A minibinder against a pentapeptide repeat protein

The target is a pentapeptide repeat-containing protein from Methanomicrobiales.

Target sequence: MADEEQVKAIKEGVDVWNKWKELNPRKRPDLRGAHLNGLNLEGINLNGARLDEADFEFSILRKANFAGASLVKANLSNTDLSEAVLINANLTGARLTNIKTTRADFRGANLTGADVRQVKRG

Starting binder sequence: QESEEYKEVKQEYFEAMNEDDKEIYLEKMEKLLEKAEELAKKSKDPKEAERFENAINFFRAIIEYKKSQ

A model of the two together, with the target as the first chain:
């Protein structure tokens, strides 16, 4: 279950969250099952975060850093992932329908069982 | 559970995403935004209204971004 204070920090603003992460480099964010829908999260740093079953539907995720994040069964459908970094992310079973992926980096990501129908190339 | 109206909004978004002409894309997206706004106002289910508001936030953001390009 998501850490409610971490969810609140994200909703206060990406800069608030990114500062928290910078000041807490040894803490792994725990946002499993978080409701993060319809938010502007451009540039958010979620490197290494626990995001299993988190719901991002209709969020702006341009330039988001998900490198090494666990996104098992996360809902990323209907998001803008342009320039996002998903290097080595675990996207097993994630929903990735209707996503924009222009210049997004998925190298090493695990997409086993992910739903990628209706992905816009480029 | 998602309503049929919400599923239709998502399908219309997918169709608009495939439009390469900027002016036609914006026309489609602005009409879709208006539709989502009306559906949010008419919704009696708080969860459905929230889903439409999330889509509305997103559509406004991508329309503004597209206009700036």
């Amino acid at each position: 279950m998501a850490d409610e204070e971490q969810v609140k920090a994200i909703k206060e603003g990406v800069d608030v969250w990114n500062k928290w992460k910078e000041l807490n480099p040894r803490k792994r964010p725990d946002l499993r099952g978080a409701h993060l829908n319809g938010l502007n999260l451009e540039g958010i740093n979620l490197n290494g975060a626990r995001l299993d079953e988190a719901d991002f539907e209709f969020s702006i995720l341009r330039k988001a850093n998900f490198a090494g994040a666990s996104l098992v069964k996360a809902n990323l459908s209907n998001t803008d992932l342009s320039e996002a970094v998903l290097i080595n992310a675990n996207l097993t079973g994630a929903r990735l329908t209707n996503i924009k992926t222009t210049r997004a980096d998925f190298r090493g990501a695990n997409l086993t069982g992910a739903d990628v129908r209706q992905v816009k190339r480029g | 559970q998602e309503s049929e109206e919400y599923k239709e909004v998502k399908q219309e978004y997918f169709e608009a995403m495939n439009e390469d002409d900027k002016e036609i894309y914006l026309e489609k997206m602005e009409k879709l935004l208006e539709k989502a706004e009306e559906l949010a106002k008419k919704s009696k289910d708080p969860k459905e209204a929230e889903r439409f508001e999330n889509a509305i936030n997103f559509f406004r953001a991508i329309i503004e971004y597209k206009k700036s390009q």

All structures and effects on binding described here are computed, and none has been tested by experiment.

The first mutant has isoleucine in place of the binder's Glu2, a loop residue lying near the like charge of target Glu57. With this change, the target is predicted to be engaged worse than by the starting design, which remains the template, the best design so far. The mutant cannot be placed reliably on the target, so it is unclear why removing an apparent repulsion does not help.

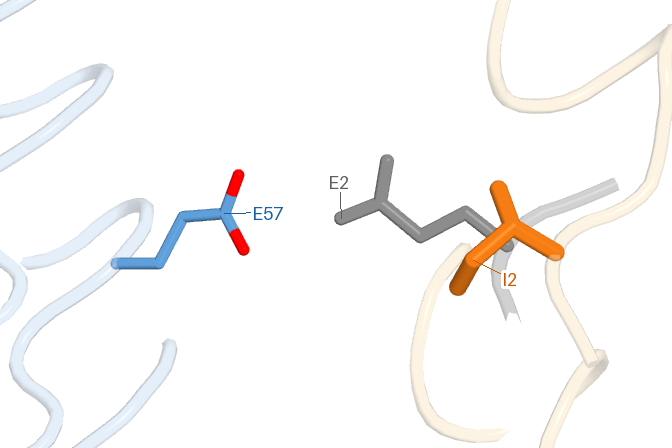
Isoleucine in place of Glu2 near target Glu57, with the old side chain gray, the new one orange and the target blue. Dashes in these pictures mark polar contacts in a single prediction; some don't hold up in repeat predictions, and the text doesn't count them.

The next mutant has arginine in place of Asn54, which rests in helix 3 against target Asn37 and Gly38. Once this change is made, the modeled interaction is severely undermined. No dependable arrangement emerges; perhaps the long, charged side chain is hard to accommodate against this loop.

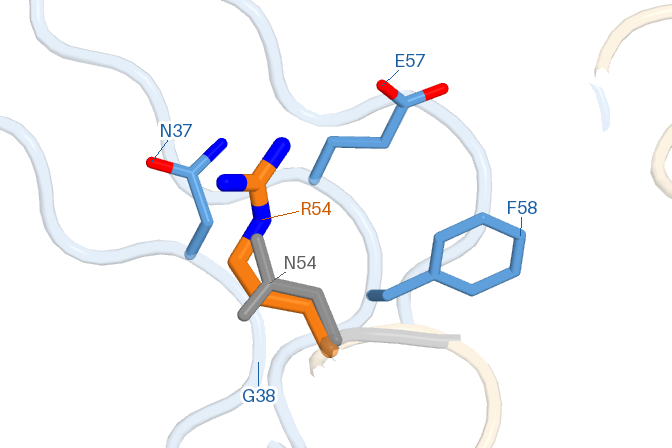
Arginine in place of Asn54, overlaid on the template's pose, with target Asn37, Gly38, Glu57 and Phe58.

Histidine in place of Asn54 alters the same contact with target Asn37 and Gly38. Calculations indicate that it strongly favors complex formation, and this mutant becomes the template. His54 touches the same residues, so the gain may come from fit: a flat, polar ring could lie well against the backbone that a glycine leaves exposed.

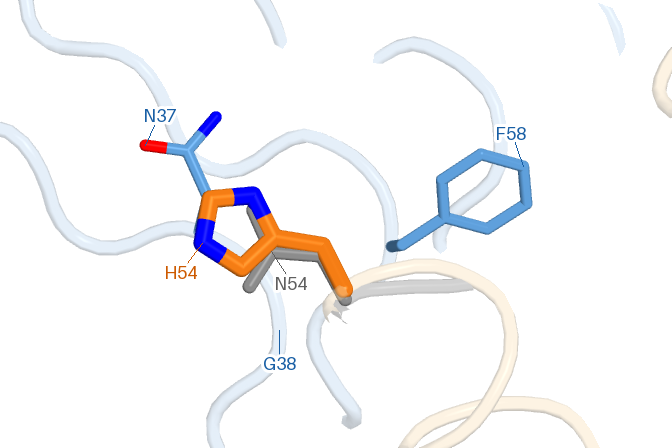
Histidine in place of Asn54, with target Asn37, Gly38 and Phe58.

Tryptophan is then put in place of Asp20, a loop residue with no lasting target contact in this template. The target is predicted to be engaged far worse. Trp20 makes no lasting contact either, and the interface does not explain the loss.

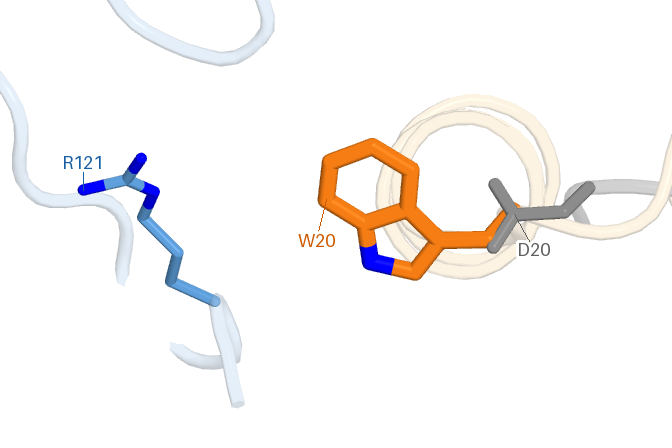
Tryptophan in place of Asp20, with target Arg121.

Another mutant has histidine in place of Tyr65, which lies against target Arg62 from late in helix 3. The computed interaction is strengthened, and His65 joins the template. The smaller ring still meets Arg62, and the contacts give no clear reason for the gain.

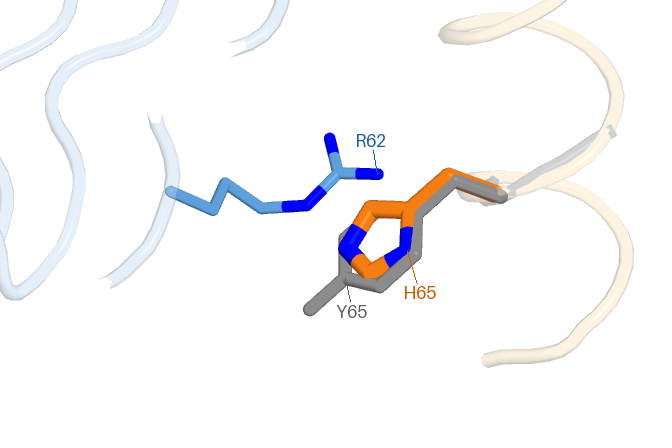
Histidine in place of Tyr65, with target Arg62.

Threonine in place of His54 revisits the contact with target Asn37 and Gly38. Calculations indicate that it strongly disfavors complex formation. Thr54 touches target Phe58 instead, and hydrogen bonds disappear between binder Tyr6 and target Glu57, binder Lys10 and target Asn98, and binder Asn57 and the backbone of target Gly38. The short, branched side chain may fail to cover the loop, letting the binder shift.

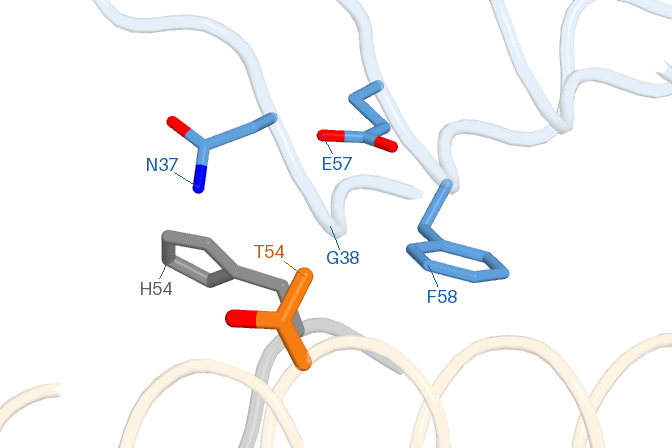
Threonine in place of His54, with target Asn37, Gly38, Glu57 and Phe58.

A combined mutant has methionine in place of Lys10, tryptophan in place of Tyr13 and valine in place of Phe14 in helix 1, with tyrosine in place of Phe58 in helix 3. In the template, Lys10 forms a salt bridge with target Glu57, Tyr13 touches target Asn78, and Phe14 meets target Asn98 and Gln118. Binder Phe58 nestles among target Phe58, Ser59, Ile60, Thr79 and Asp80. With these changes, predicted engagement is far worse. No reliable complex is found. Losing the salt bridge or disturbing the aromatic packing could be responsible, but the effects cannot be separated.

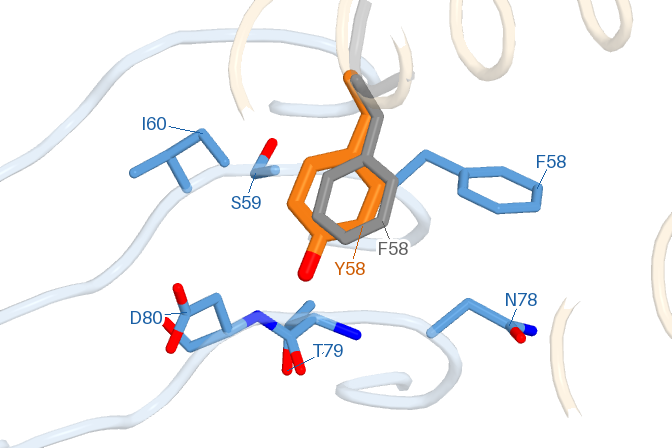
Tyrosine in place of binder Phe58, overlaid on the template's pose, with target Phe58, Ser59, Ile60, Asn78, Thr79 and Asp80.

Tyrosine is next put in place of Phe59, a helix 3 residue that leans on target Phe58. Once this change is made, the modeled interaction is greatly weakened. The ring contact survives, so the cost may lie in placing a hydroxyl where it lacks a hydrogen-bonding partner.

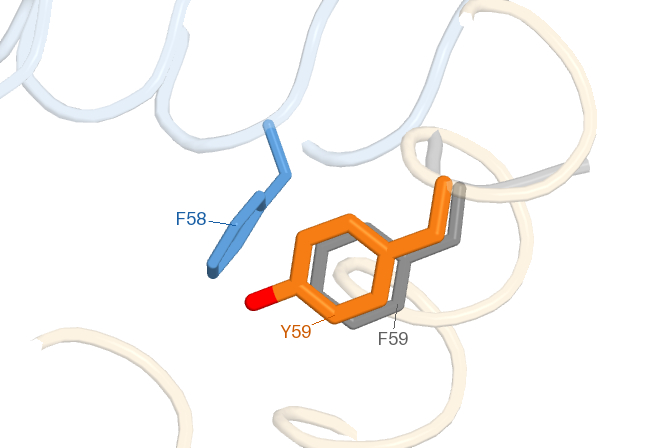
Tyrosine in place of Phe59, with target Phe58.

The following mutant has tryptophan in place of Phe14, tyrosine in place of Phe58, methionine in place of Phe59 and isoleucine in place of Ala61. On the target, the old residues respectively touch Asn98 and Gln118, the patch around Ser59, Phe58, and Ile60. Calculations indicate that the set strongly disfavors complex formation. The binder finds no convincing position, possibly through crowding. Tyr58 also appears in the previous combination, but neither mutant isolates it.

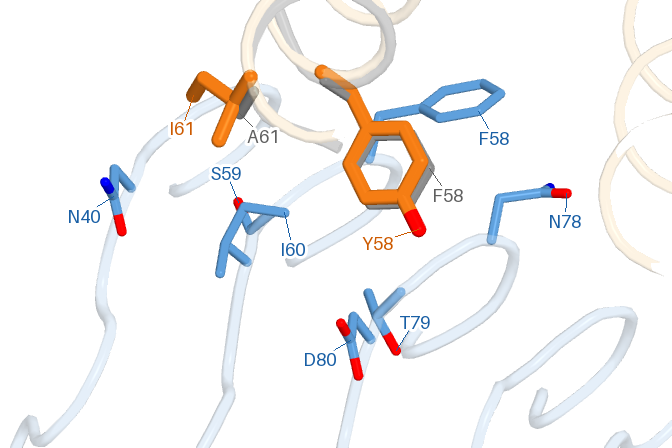
Tyrosine and isoleucine in place of binder Phe58 and Ala61, with target Asn40, Phe58, Ser59, Ile60 and Thr79.

Asparagine in place of Met17 alters a helix 1 contact with target Asn98 and Lys100. The target is predicted to be engaged about as well as by the template, which is retained. Asn17 hydrogen-bonds to target Asn98, while the backbone hydrogen bond between binder Lys10 and that residue is lost, as is the bond from binder Gln11 to target Gln118. Gain and losses plausibly cancel.

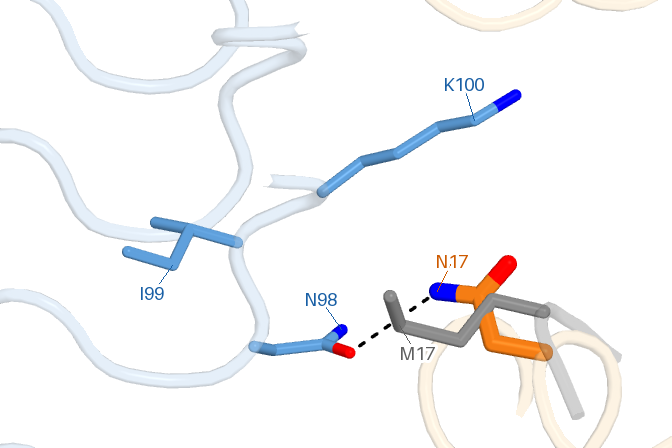
Asparagine in place of Met17, with target Asn98, Ile99 and Lys100.

Earlier in helix 1, asparagine is put in place of Tyr6, which hydrogen-bonds to target Glu57 and lies against target Phe58. The computed interaction is severely undermined. Asn6 keeps no steady hold on the target, and the hydrogen bonds of binder Lys10 and Gln11 again disappear. The side chain is probably too short to replace the ring.

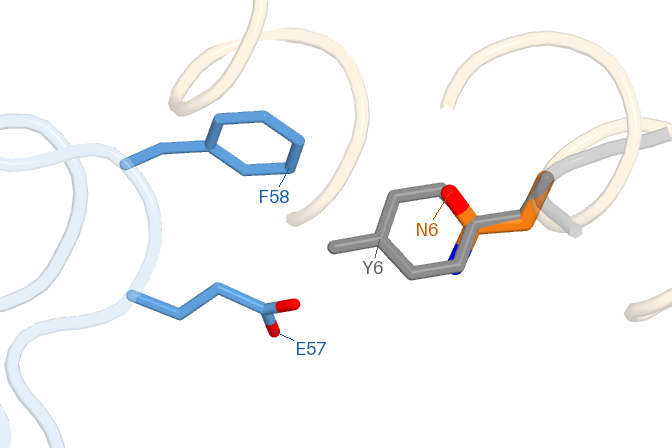
Asparagine in place of Tyr6, with target Glu57 and Phe58.

Phenylalanine in place of Tyr6 removes only the hydroxyl that bonds to target Glu57. Calculations indicate that this is roughly neutral toward complex formation, and the template stands. Phe6 still meets target Phe58, although the backbone bond between binder Lys10 and target Asn98 is lost. Comparison with Asn6 suggests that the ring matters more than the hydroxyl.

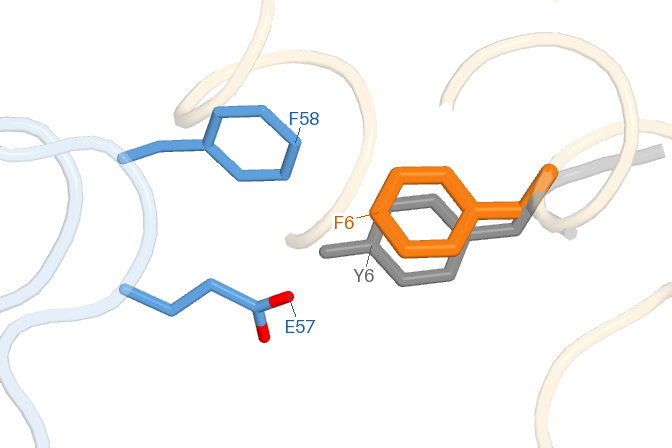
Phenylalanine in place of Tyr6, with target Glu57 and Phe58.

Asparagine in place of Met17 returns, now with methionine in place of Asn18, lysine in place of Arg60 and asparagine in place of Ala61. Met17 touches target Asn98 and Lys100, Asn18 only grazes target Lys120 and Arg121, Arg60 has no lasting contact, and Ala61 meets target Ile60. With these changes, the target is predicted to be engaged better, and all four enter the template. Asn17 bonds to target Asn98, Asn61 keeps the Ile60 contact and adds a hydrogen bond to target Arg62, and binder Phe58 now reaches target Asn78. Met18 and Lys60 make no steady contact, and the hydrogen bonds of binder Lys10 and Gln11 are lost. Since Asn17 alone is neutral, Asn61 is a plausible contributor, but it is never tested alone.

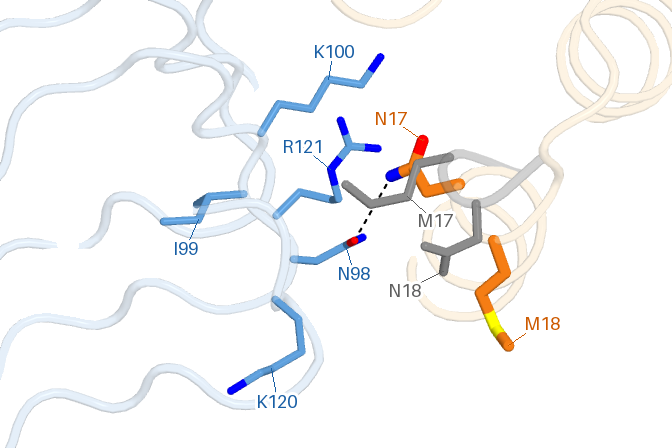
Asparagine and methionine in place of Met17 and Asn18, with target Asn98, Lys100, Lys120 and Arg121.

Another mutant has glutamine in place of Glu37 in helix 2, threonine in place of Ser43 in a loop, and tyrosine and alanine in place of His65 and Ser68 in helix 3. Only His65 steadily touches the target, at Arg62. Once these changes are made, the modeled interaction is about preserved, and the template is kept. Tyr65 also rests on Arg62. The earlier advantage of histidine may depend on context or be offset by the accompanying changes.

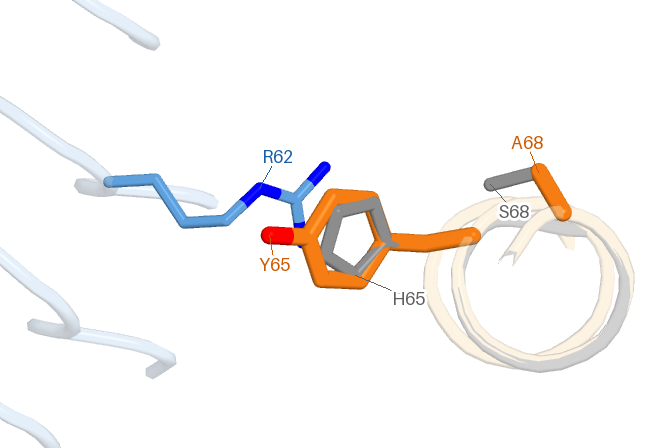
Tyrosine and alanine in place of His65 and Ser68, with target Arg62.

Next come aspartate in place of Glu2, tyrosine in place of Lys10, serine in place of His54 and leucine in place of binder Phe58. Glu2 lies near target Glu57, Lys10 pairs with it, His54 covers target Asn37 and Gly38, and Phe58 spans the target loops bearing Ser59 and Thr79. Calculations indicate that the combination strongly disfavors complex formation. No trustworthy arrangement results, perhaps because a salt bridge and both rings are removed together.

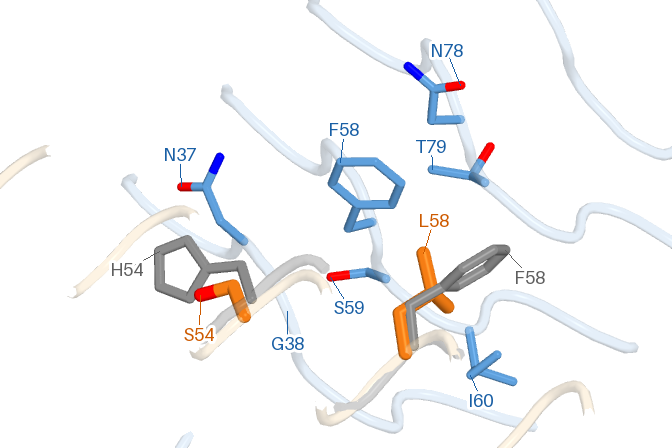
Leucine and serine in place of binder Phe58 and His54, overlaid on the template's pose, with target Asn37, Gly38, Phe58, Ile60 and Thr79.

A further mutant has phenylalanine in place of both Tyr6 and Tyr13, arginine in place of Phe58 and histidine in place of Asn61. Tyr6 touches target Phe58, Tyr13 meets target Asn78 and Asn98, binder Phe58 covers its broad patch, and Asn61 contacts target Ile60 and Arg62. With these changes, predicted engagement is far worse. The binder cannot be positioned with confidence. Since Phe6 is tolerated in an earlier template, suspicion falls on the other changes, particularly the charge at the closely packed position 58.

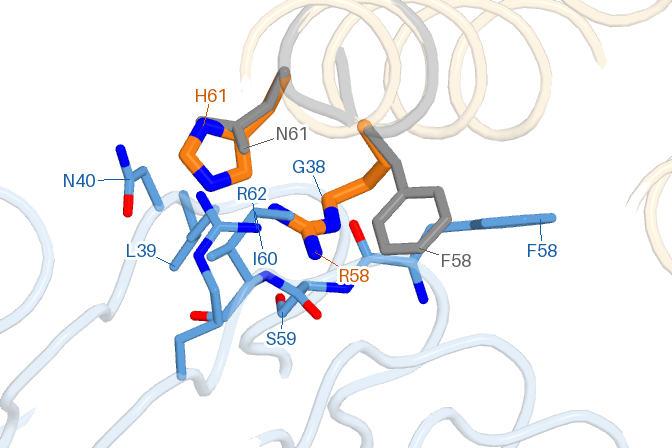
Arginine and histidine in place of binder Phe58 and Asn61, overlaid on the template's pose, with target Gly38, Asn40, Phe58, Ile60 and Arg62.

The best design carries Asn17, Met18, His54, Lys60, Asn61 and His65. Its interface is modeled with confidence, and it is predicted to bind far better than the starting design.

Final binder sequence: QESEEYKEVKQEYFEANMEDDKEIYLEKMEKLLEKAEELAKKSKDPKEAERFEHAINFFKNIIEHKKSQ

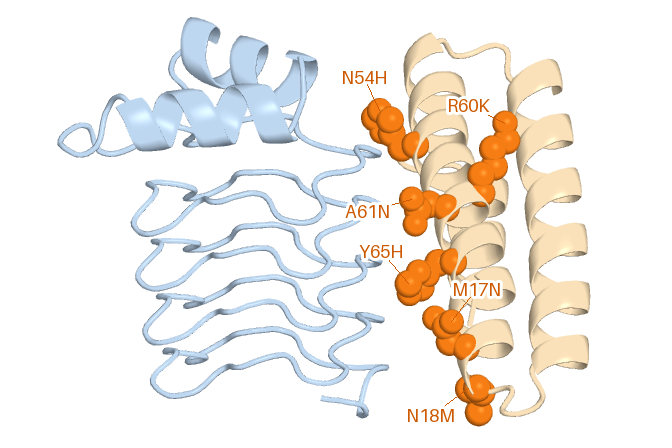
The final complex, with the target pale blue, the binder pale orange and the side chains that differ from the start as orange spheres.

The predictions favor a binder whose helices 1 and 3 surround target Phe58 with aromatic rings: tyrosine or phenylalanine at position 6, and phenylalanine at 58 and 59. Histidine at 54, against target Asn37 and Gly38, gives the clearest single gain. The favored design also keeps Lys10 paired with target Glu57 and rings at 13 and 14 near target Asn98, although these positions, like 58, are changed only in groups. Polar side chains suit the flanks, with Asn61 and His65 at target Arg62, and Asn17 tolerated at target Asn98.

The predictions argue against arginine or threonine at 54, a hydroxyl on the ring at 59, a short polar residue at 6, and combinations that replace binder Phe58. They also disfavor isoleucine at 2 and tryptophan at 20, a reminder that loop residues with little direct contact are not necessarily free to change.